Mutating a nanobody against a Fibrisoma YdhG-like protein

The target was a YdhG-like domain-containing protein from Fibrisoma: MTVDDYIENQLPSCQVLLRRLRQLILNAAPGITEKISWNVPFYTYRNQFVCYLNVLRNDESIDVAFLRGMELTDETGRLEDRGRKTVKSLVVRFLTAADEELVLTYLHEALLLNETQPRKA

The starting binder was a 122-residue nanobody (VHH): EVQLQASGGGFVQPGGSLRLSCAASGSTLSGYSIGWFRQAPGKEREFVSAIRAGEGGNSYYADSVKGRFTISRDNSKNTVYLQMNSLRAEDTATYYCAPANPDLTVESVRYWGQGTQVTVSS

The predicted pose of the binder on its target:
């Protein structure tokens, strides 16, 4: 399964959101790579995971899940931990300009973590 | 969308064993990470076990089943199994298999198929 396959298997509204989020992520820095892991799109920067995208069970929203979410500043309080130890997610139902700015803010901080505070593989 | 069917449930006494099977129609399971989940009457659905995609993929277990349940994959039969040993009354539930997600949560499962009933009675 490829990331294109994952997206094409979703309902039309989720496909639109996924394609935009994919674009935002891949364009955030040179050297971001993409693969399917755990049946969903994962994104890696500097040999460390950054985030993954997952369509939630209501088929109306997408989990933008940051693997190092607990290390993010999260001044807005929009990240959800849902009982996970290190992962926090931004749940996206719509992508307004404000939503996109928020995604980019968390994303750029996550990329900086991988750059300045790398963890062992 | 992969469609998964759980089977192999039944009635068993405490201390007994059952093996559940998860099979796909029209799709190859070897490329999918697969999870087992269960729902007891009056309770929320919960994670039980998962196995990563590919040969030799890692296995994961909820604390309540560690040491008693074993998940395995047989790619030649296109099937994932859940071997349940030392069964207890609290294991009574409908068991479901679904594509696993990275956080191993119920909220991240897109579609639930029909489950298979496991009843452990004294």
């Amino acid at each position: 399964m490829t990331v294109d396959d994952y997206i094409e298997n979703q309902l039309p509204s989720c496909q639109v959101l996924l394609r935009r989020l994919r674009q935002l992520i891949l364009n955030a820095a040179p050297g971001i790579t993409e693969k399917i892991s755990w049946n969903v799109p994962f994104y890696t920067y500097r040999n460390q995971f950054v985030c993954y995208l997952n369509v939630l069970r209501n088929d109306e929203s997408i989990d933008v899940a940051f693997l190092r979410g607990m290390e993010l500043t999260d001044e807005t309080g929009r990240l959800e931990d849902r009982g996970r130890k290190t992962v926090k997610s931004l749940v996206v139902r719509f992508l307004t300009a404000a939503d996109e700015e928020l995604v980019l803010t968390y994303l750029h901080e996550a990329l900086l973590l991988n750059e300045t505070q790398p963890r062992k593989a | 969308e992969v469609q998964l069917q759980a089977s192999g449930g039944g009635f068993v006494q405490p201390g007994g064993s059952l093996r559940l099977s998860c099979a796909a129609s029209g799709s190859t399971l070897s490329g999918y990470s697969i999870g087992w989940f269960r729902q007891a009457p009056g309770k929320e659905r919960e994670f039980v076990s998962a196995i990563r995609a590919g040969e030799g993929g890692n296995s994961y277990y909820a604390d309540s089943v560690k040491g008693r349940f074993t998940i395995s994959r047989d790619n030649s039969k296109n099937t994932v199994y859940l071997q349940m040993n030392s069964l207890r009354a609290e294991d009574t539930a409908t068991y479901y298999c679904a594509p696993a997600n990275p956080d191993l949560t119920v909220e991240s499962v897109r579609y639930w198929g029909q489950g298979t009933q496991v009843t452990v009675s004294s």

In the starting model, binder S33 (CDR1), R52 (CDR2), Y60 (framework) and several CDR3 residues gathered around the target's loop residue W38. CDR3 also reached the target's aromatic strand residues F42 and Y52, its basic R82 and R84, and its stretch from N54 to D59. Numbering runs sequentially along each chain, without an antibody scheme.

All structures here were computed, so every effect on binding is a prediction rather than a measurement. A script chose the mutations and applied them to the current lead, initially the starting design.

1. After D103F in CDR3, the predicted affinity was lower. The aspartate had formed salt bridges with target R82 and R84. Phenylalanine lay against target Y52, R84 and V87 instead, and binder E107 lost its backbone hydrogen bond to target R57. The new packing apparently did not repay the lost charge pairing.

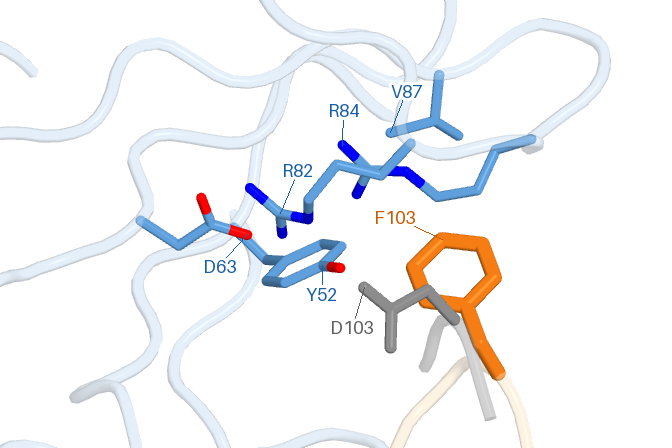
D103F, with the old side chain in gray, the new one in orange, and target Y52, D63, R82, R84 and V87 in blue. The close-ups each come from a single predicted structure, whose polar contacts are dashed; only those that persist from model to model count as bonds in the text.

2. Consider Y32L in CDR1 with R52E in CDR2. Relative to the current lead, the computed affinity was lowered. Position 32 only grazed the target either way. E52 still rested on target W38 but lacked the arginine's hydrogen bond to target S37, a plausible cost, although the two mutations were not separated.

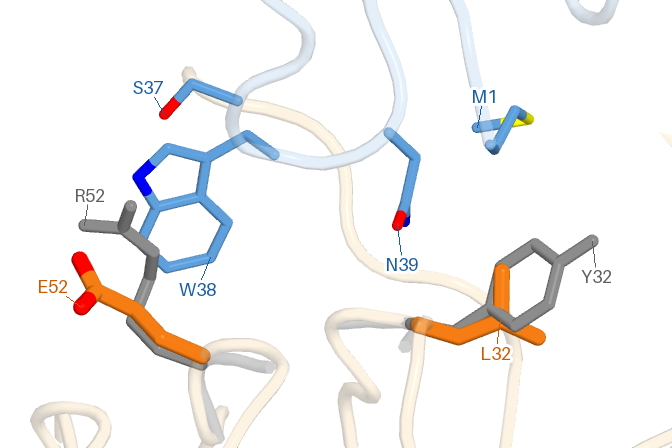
R52E and Y32L beside target M1, S37, W38 and N39.

3. According to the prediction, D103E, E107Q and S108D in CDR3 made the binder far worse at holding the target. D103 had paired with target R82 and R84, while E107 and S108 had hydrogen-bonded to target R57 and N54, respectively. The variant could not be placed reliably, leaving no new contacts to interpret and no single mutation to blame.

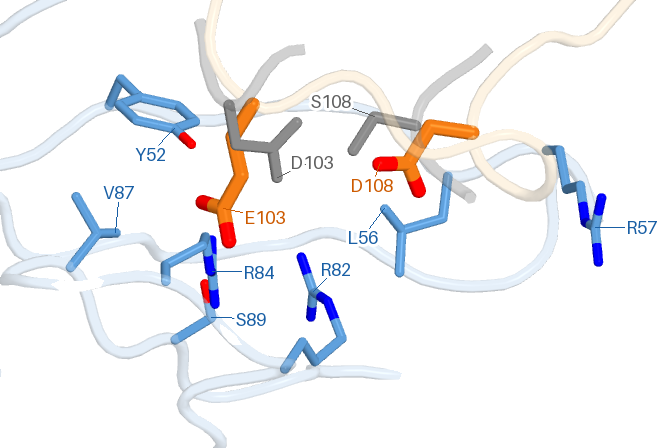
D103E and S108D laid onto the earlier pose, near target Y52, L56, R57, R82 and R84.

4. The P99T variant, modelled in complex with the target, was seemingly a weaker binder. Both residues at this CDR3 position only brushed target N39, so the contacts did not explain the result. Proline's restricted backbone may have helped shape the loop.

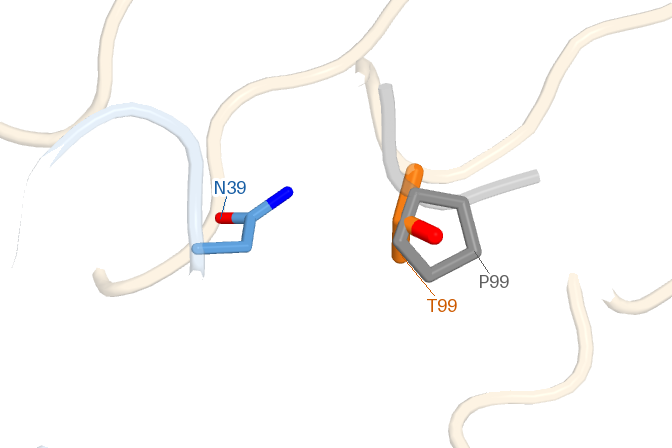
P99T next to target N39.

5. After G31W in CDR1, R52K and D103W, the expected affinity was lower. W31 reached target M1, and K52 retained the contacts with target S37 and W38. W103 hydrogen-bonded to target Y52 and packed much as phenylalanine had, again without salt bridges. This fitted a preference for aspartate at 103, without isolating it.

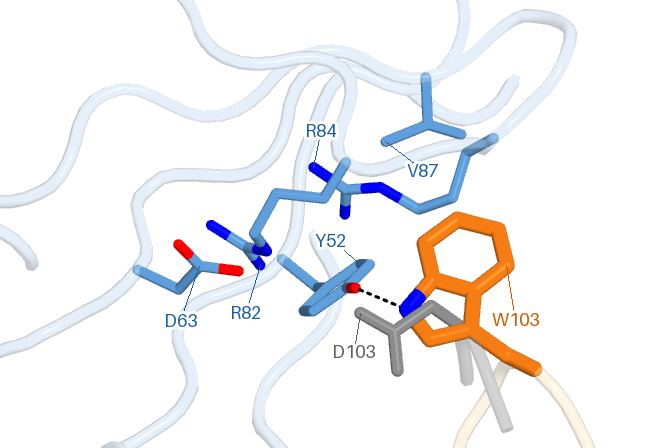
D103W among target Y52, D63, R82, R84 and V87.

6. Take Y32T together with the CDR3 mutations A100T and R110N. Predicted affinity was raised, and this variant became the current lead. R110 had hydrogen-bonded to target Q10 and formed a salt bridge with target D59. The shorter asparagine settled against target V55, L56 and N58, hydrogen-bonding to the backbone of R57, N58 and D59 and to the D59 side chain. Binder T105 and Y111 also gained packing on target R84 and N58, respectively. Contacts at 32 and 100 hardly changed, so the amide's fit to this loop was the likeliest explanation, though not a proven one.

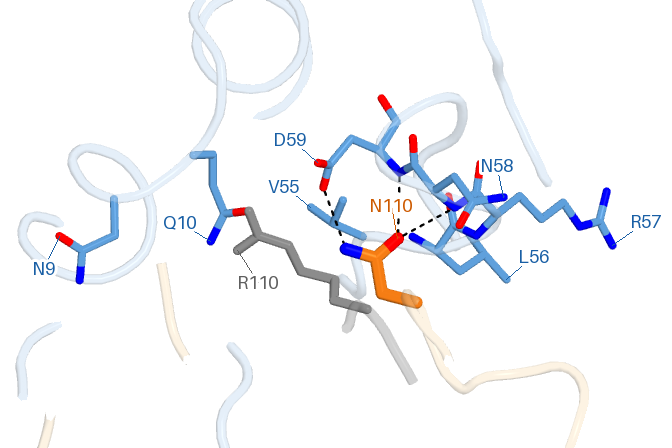
R110N with target N9, Q10 and V55 through D59.

7. According to the prediction, N110H left the binder much worse at holding the target. No dependable bound arrangement emerged. Histidine can also form hydrogen bonds, but its larger ring probably could not reproduce asparagine's close fit to the backbone of target R57 through D59.

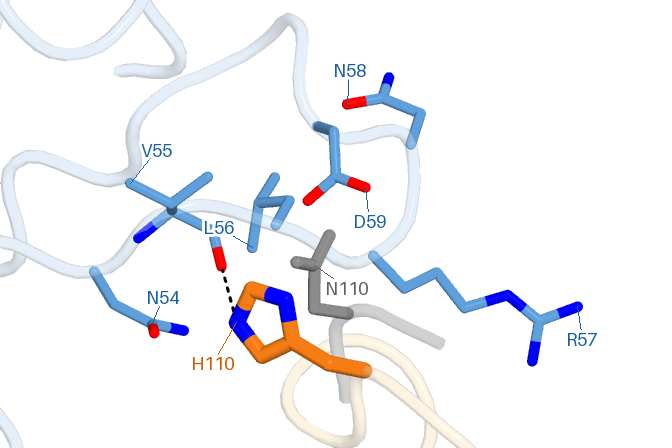
N110H beside target N54 through D59.

8. The variant with T32Y and N101S, modelled with the target, was seemingly a stronger binder and became the current lead. The restored CDR1 tyrosine, like the threonine, scarcely met target N39. In CDR3, both asparagine and serine at 101 made only marginal contact with target W38 and N54. These contacts did not reveal which mutation helped, or why.

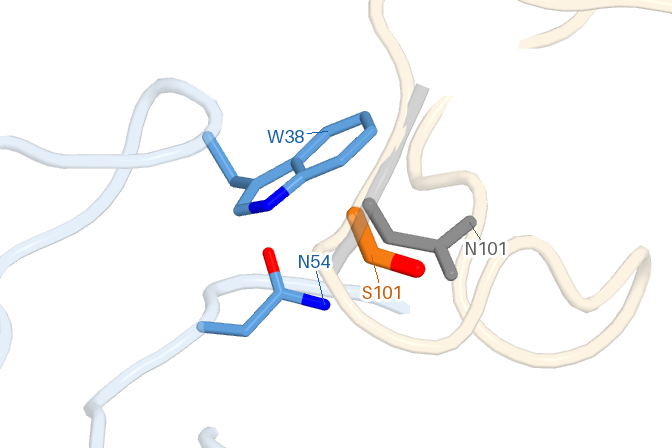
N101S near target W38 and N54.

9. After S33P and I34V in CDR1 and E107R in CDR3, the computed affinity was far lower. Proline, which has no backbone NH, lost the hydrogen bond from position 33 to target N39, and binder T100 lost its bond to N39 too. Position 34 made no lasting contact either way. Unlike the loosely engaged glutamate, R107 formed salt bridges with target D59 and E80, but it sat near the positive R82, and binder D103 let go of target R84. Any of these costs could have outweighed the gains.

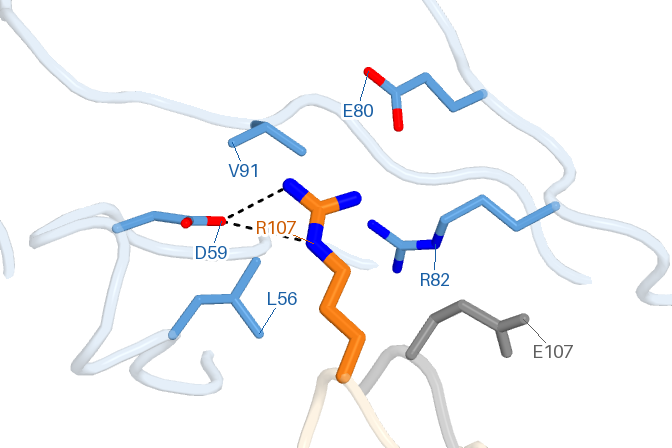
E107R with target L56, D59, E80 and R82.

10. Consider E107M alone. Against the current lead, predicted affinity was sharply lowered, and the model gave no trustworthy placement. The glutamate had only skimmed target L56 and R82, so direct contacts did not account for the drop. Its charge may have suited the nearby arginine, or supported the shape of CDR3.

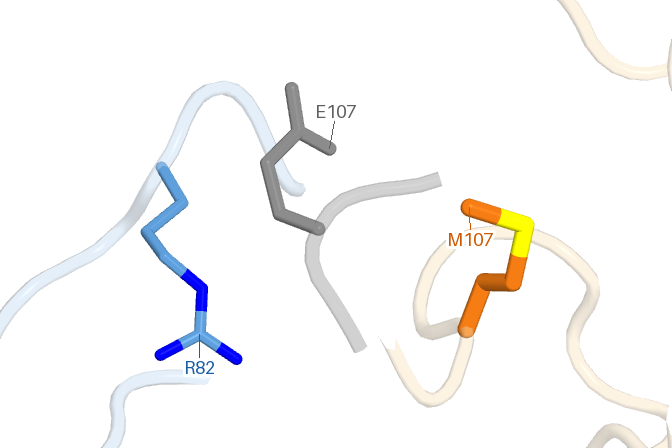
E107M superimposed on the earlier pose, beside target R82.

11. The prediction was that T100A and N110R, both reversions, made the binder worse at holding the target. A100 kept the backbone hydrogen bond to target N39. R110 returned to target Q10 and D59 but gave up the bonds to the loop backbone, and binder Y111 came away from target N58. This again pointed to N110, although position 100 changed with it.

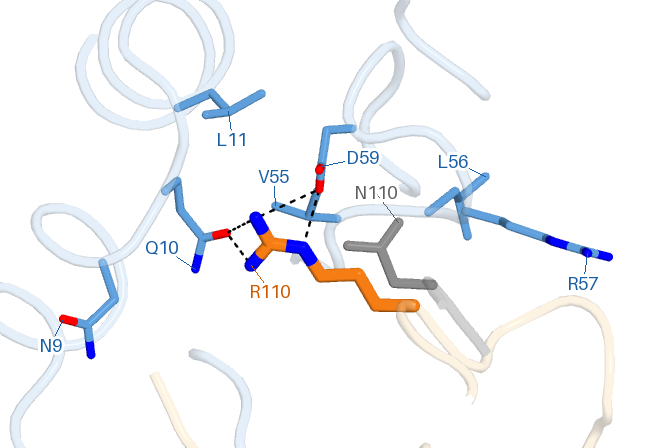
N110R with target Q10, V55, L56, R57 and D59.

12. Modelled in complex, the variant carrying R52L, L104F and Y111N appeared to be a far weaker binder. L52 and the CDR3 residue F104 both still touched target W38, but the hydrogen bond to target S37 disappeared. At the end of CDR3, Y111 had packed against target N58 and D59 and hydrogen-bonded to D59, whereas the smaller asparagine held no stable contact. Binder T105 and S108 lost interactions too, so the damage may have been spread across the interface.

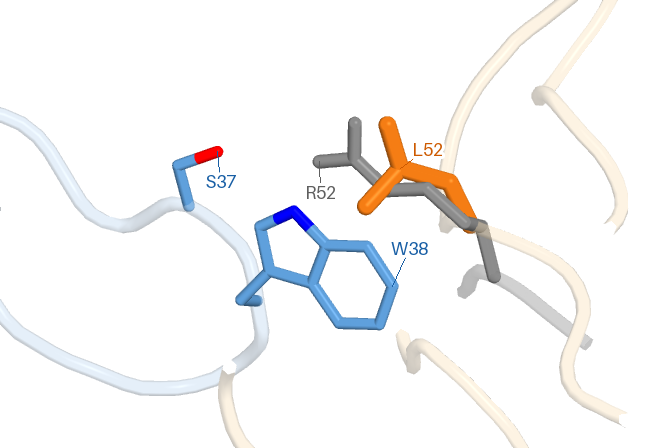
R52L beside target S37 and W38.

13. After P102I in CDR3, the predicted affinity was higher, making this the current lead. Proline had contacted target W38, V40, F42 and Y52, and isoleucine kept the aromatic partners while dropping V40. With no new partner to explain the gain, the branched side chain may have fitted the rings better, or removing proline may have relaxed the loop.

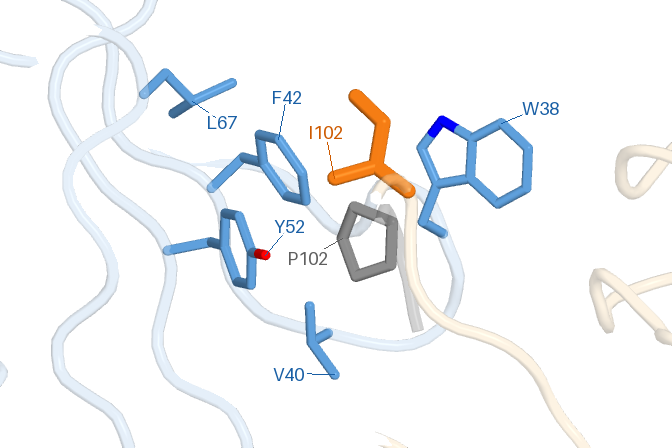
P102I among target W38, V40, F42, Y52 and L67.

14. Take S108H in CDR3. Compared with the current lead, computed affinity was greatly lowered. Serine had made a backbone hydrogen bond with target N54, while the histidine variant found no convincing position on the target. Since histidine has the same backbone groups, the bulk of its ring was a reasonable suspect.

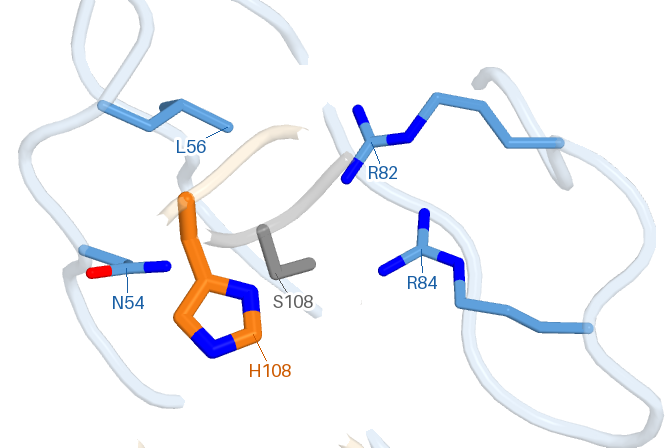
S108H laid onto the earlier pose, near target N54, L56, R82 and R84.

15. According to the prediction, I102L with L104R made the binder far worse at holding the target. Both original CDR3 residues had leaned on target W38, with I102 also meeting F42 and Y52. The new complex was too uncertain to read. Placing a charge against this aromatic patch may have been costly, but the altered branching at 102 could not be excluded.

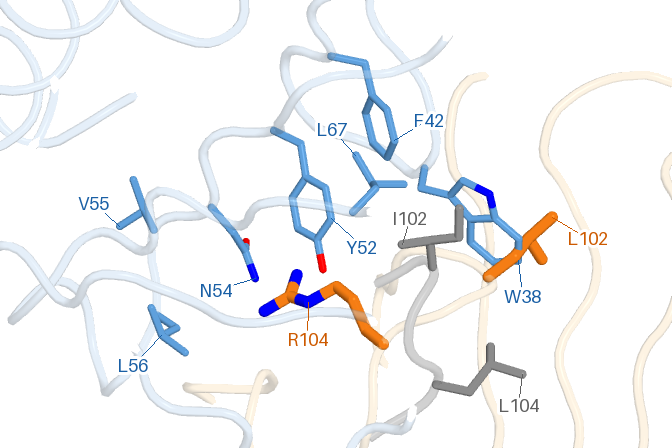
I102L and L104R overlaid on the earlier pose, with target W38, F42, Y52 and N54.

16. The R52K, I102P and N110K variant was, as modelled, seemingly a much weaker binder. K52 lacked the hydrogen bond to target S37 that it had kept in variant 5, and P102 regained target V40 while undoing a favorable mutation. K110 behaved like arginine, reaching target Q10 and D59 without bonding to the loop backbone. Several losses probably added up.

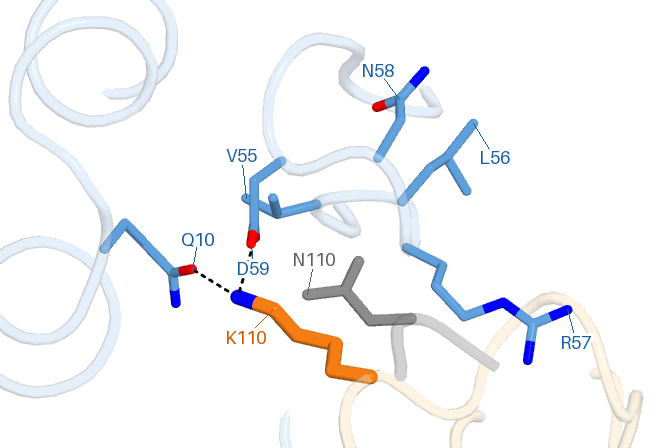
N110K with target Q10 and V55 through D59.

17. After S101M in CDR3, the expected affinity was far lower. In the current lead, serine hydrogen-bonded to target Y52. Methionine exchanged that bond for packing against target W38, V40, Y52 and N54. The position seemed to suit a small polar group better than a long hydrophobic one, despite the wider contact.

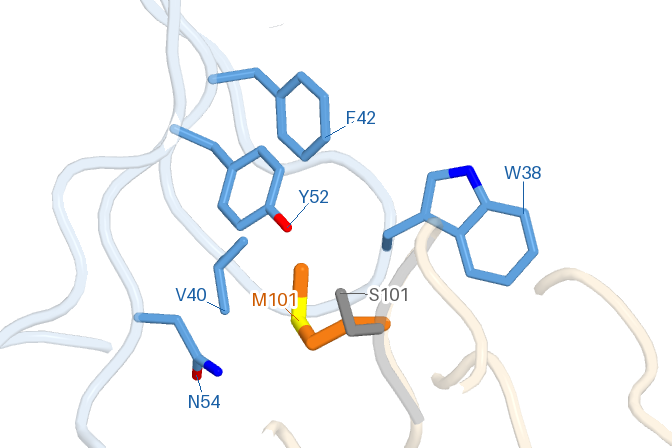
S101M among target W38, V40, F42, Y52 and N54.

18. Consider Y32W in CDR1 with P99M in CDR3. Relative to the current lead, predicted affinity was steeply lowered, and no reliable complex was obtained. Y32 had only grazed target M1 and N39, and P99 only N39, so the contacts offered little explanation. As in variant 4, losing the proline may have disturbed CDR3, though the larger ring at 32 could also have mattered.

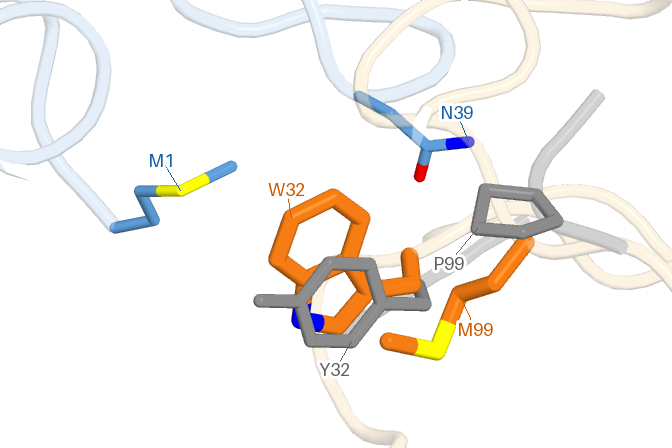
Y32W and P99M placed on the earlier pose, near target M1 and N39.

The best design was variant 13, which differed from the start by A100T, N101S, P102I and R110N. It had a confidently modelled interface and was predicted to bind far better than the starting nanobody.

Its sequence was: EVQLQASGGGFVQPGGSLRLSCAASGSTLSGYSIGWFRQAPGKEREFVSAIRAGEGGNSYYADSVKGRFTISRDNSKNTVYLQMNSLRAEDTATYYCAPTSIDLTVESVNYWGQGTQVTVSS

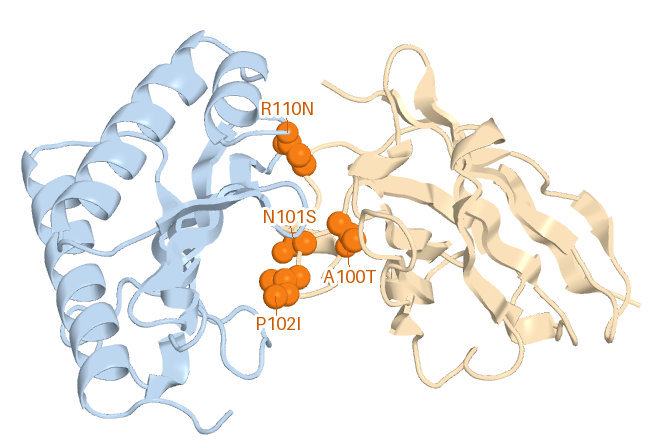
The final complex, with the target in pale blue, the binder in pale orange, and side chains that differ from the start as orange spheres.

For this target, the predictions favored hydrophobic packing on the aromatic patch, with specific polar contacts around it. Binder I102 covered target W38, F42 and Y52, while binder S33, R52, Y60, T100 and L104 surrounded W38. The backbones of S33 and T100 bonded to target N39, and R52 bonded to target S37. Among the polar positions, the models preferred a small serine at 101 facing target Y52, aspartate at 103 facing target R84, and asparagine at 110 along the backbone of target R57 through D59, with binder Y111 beside it.

The predictions argued against aromatics at 103, methionine at 101 or 107, histidine at 108 or 110, and replacing P99. Long basic residues at 110, proline at 33 and arginine at 104 also looked unfavorable, though they were tried only in combinations. Extra packing or a new salt bridge was a poor guide to predicted affinity when it came at the expense of existing polar contacts.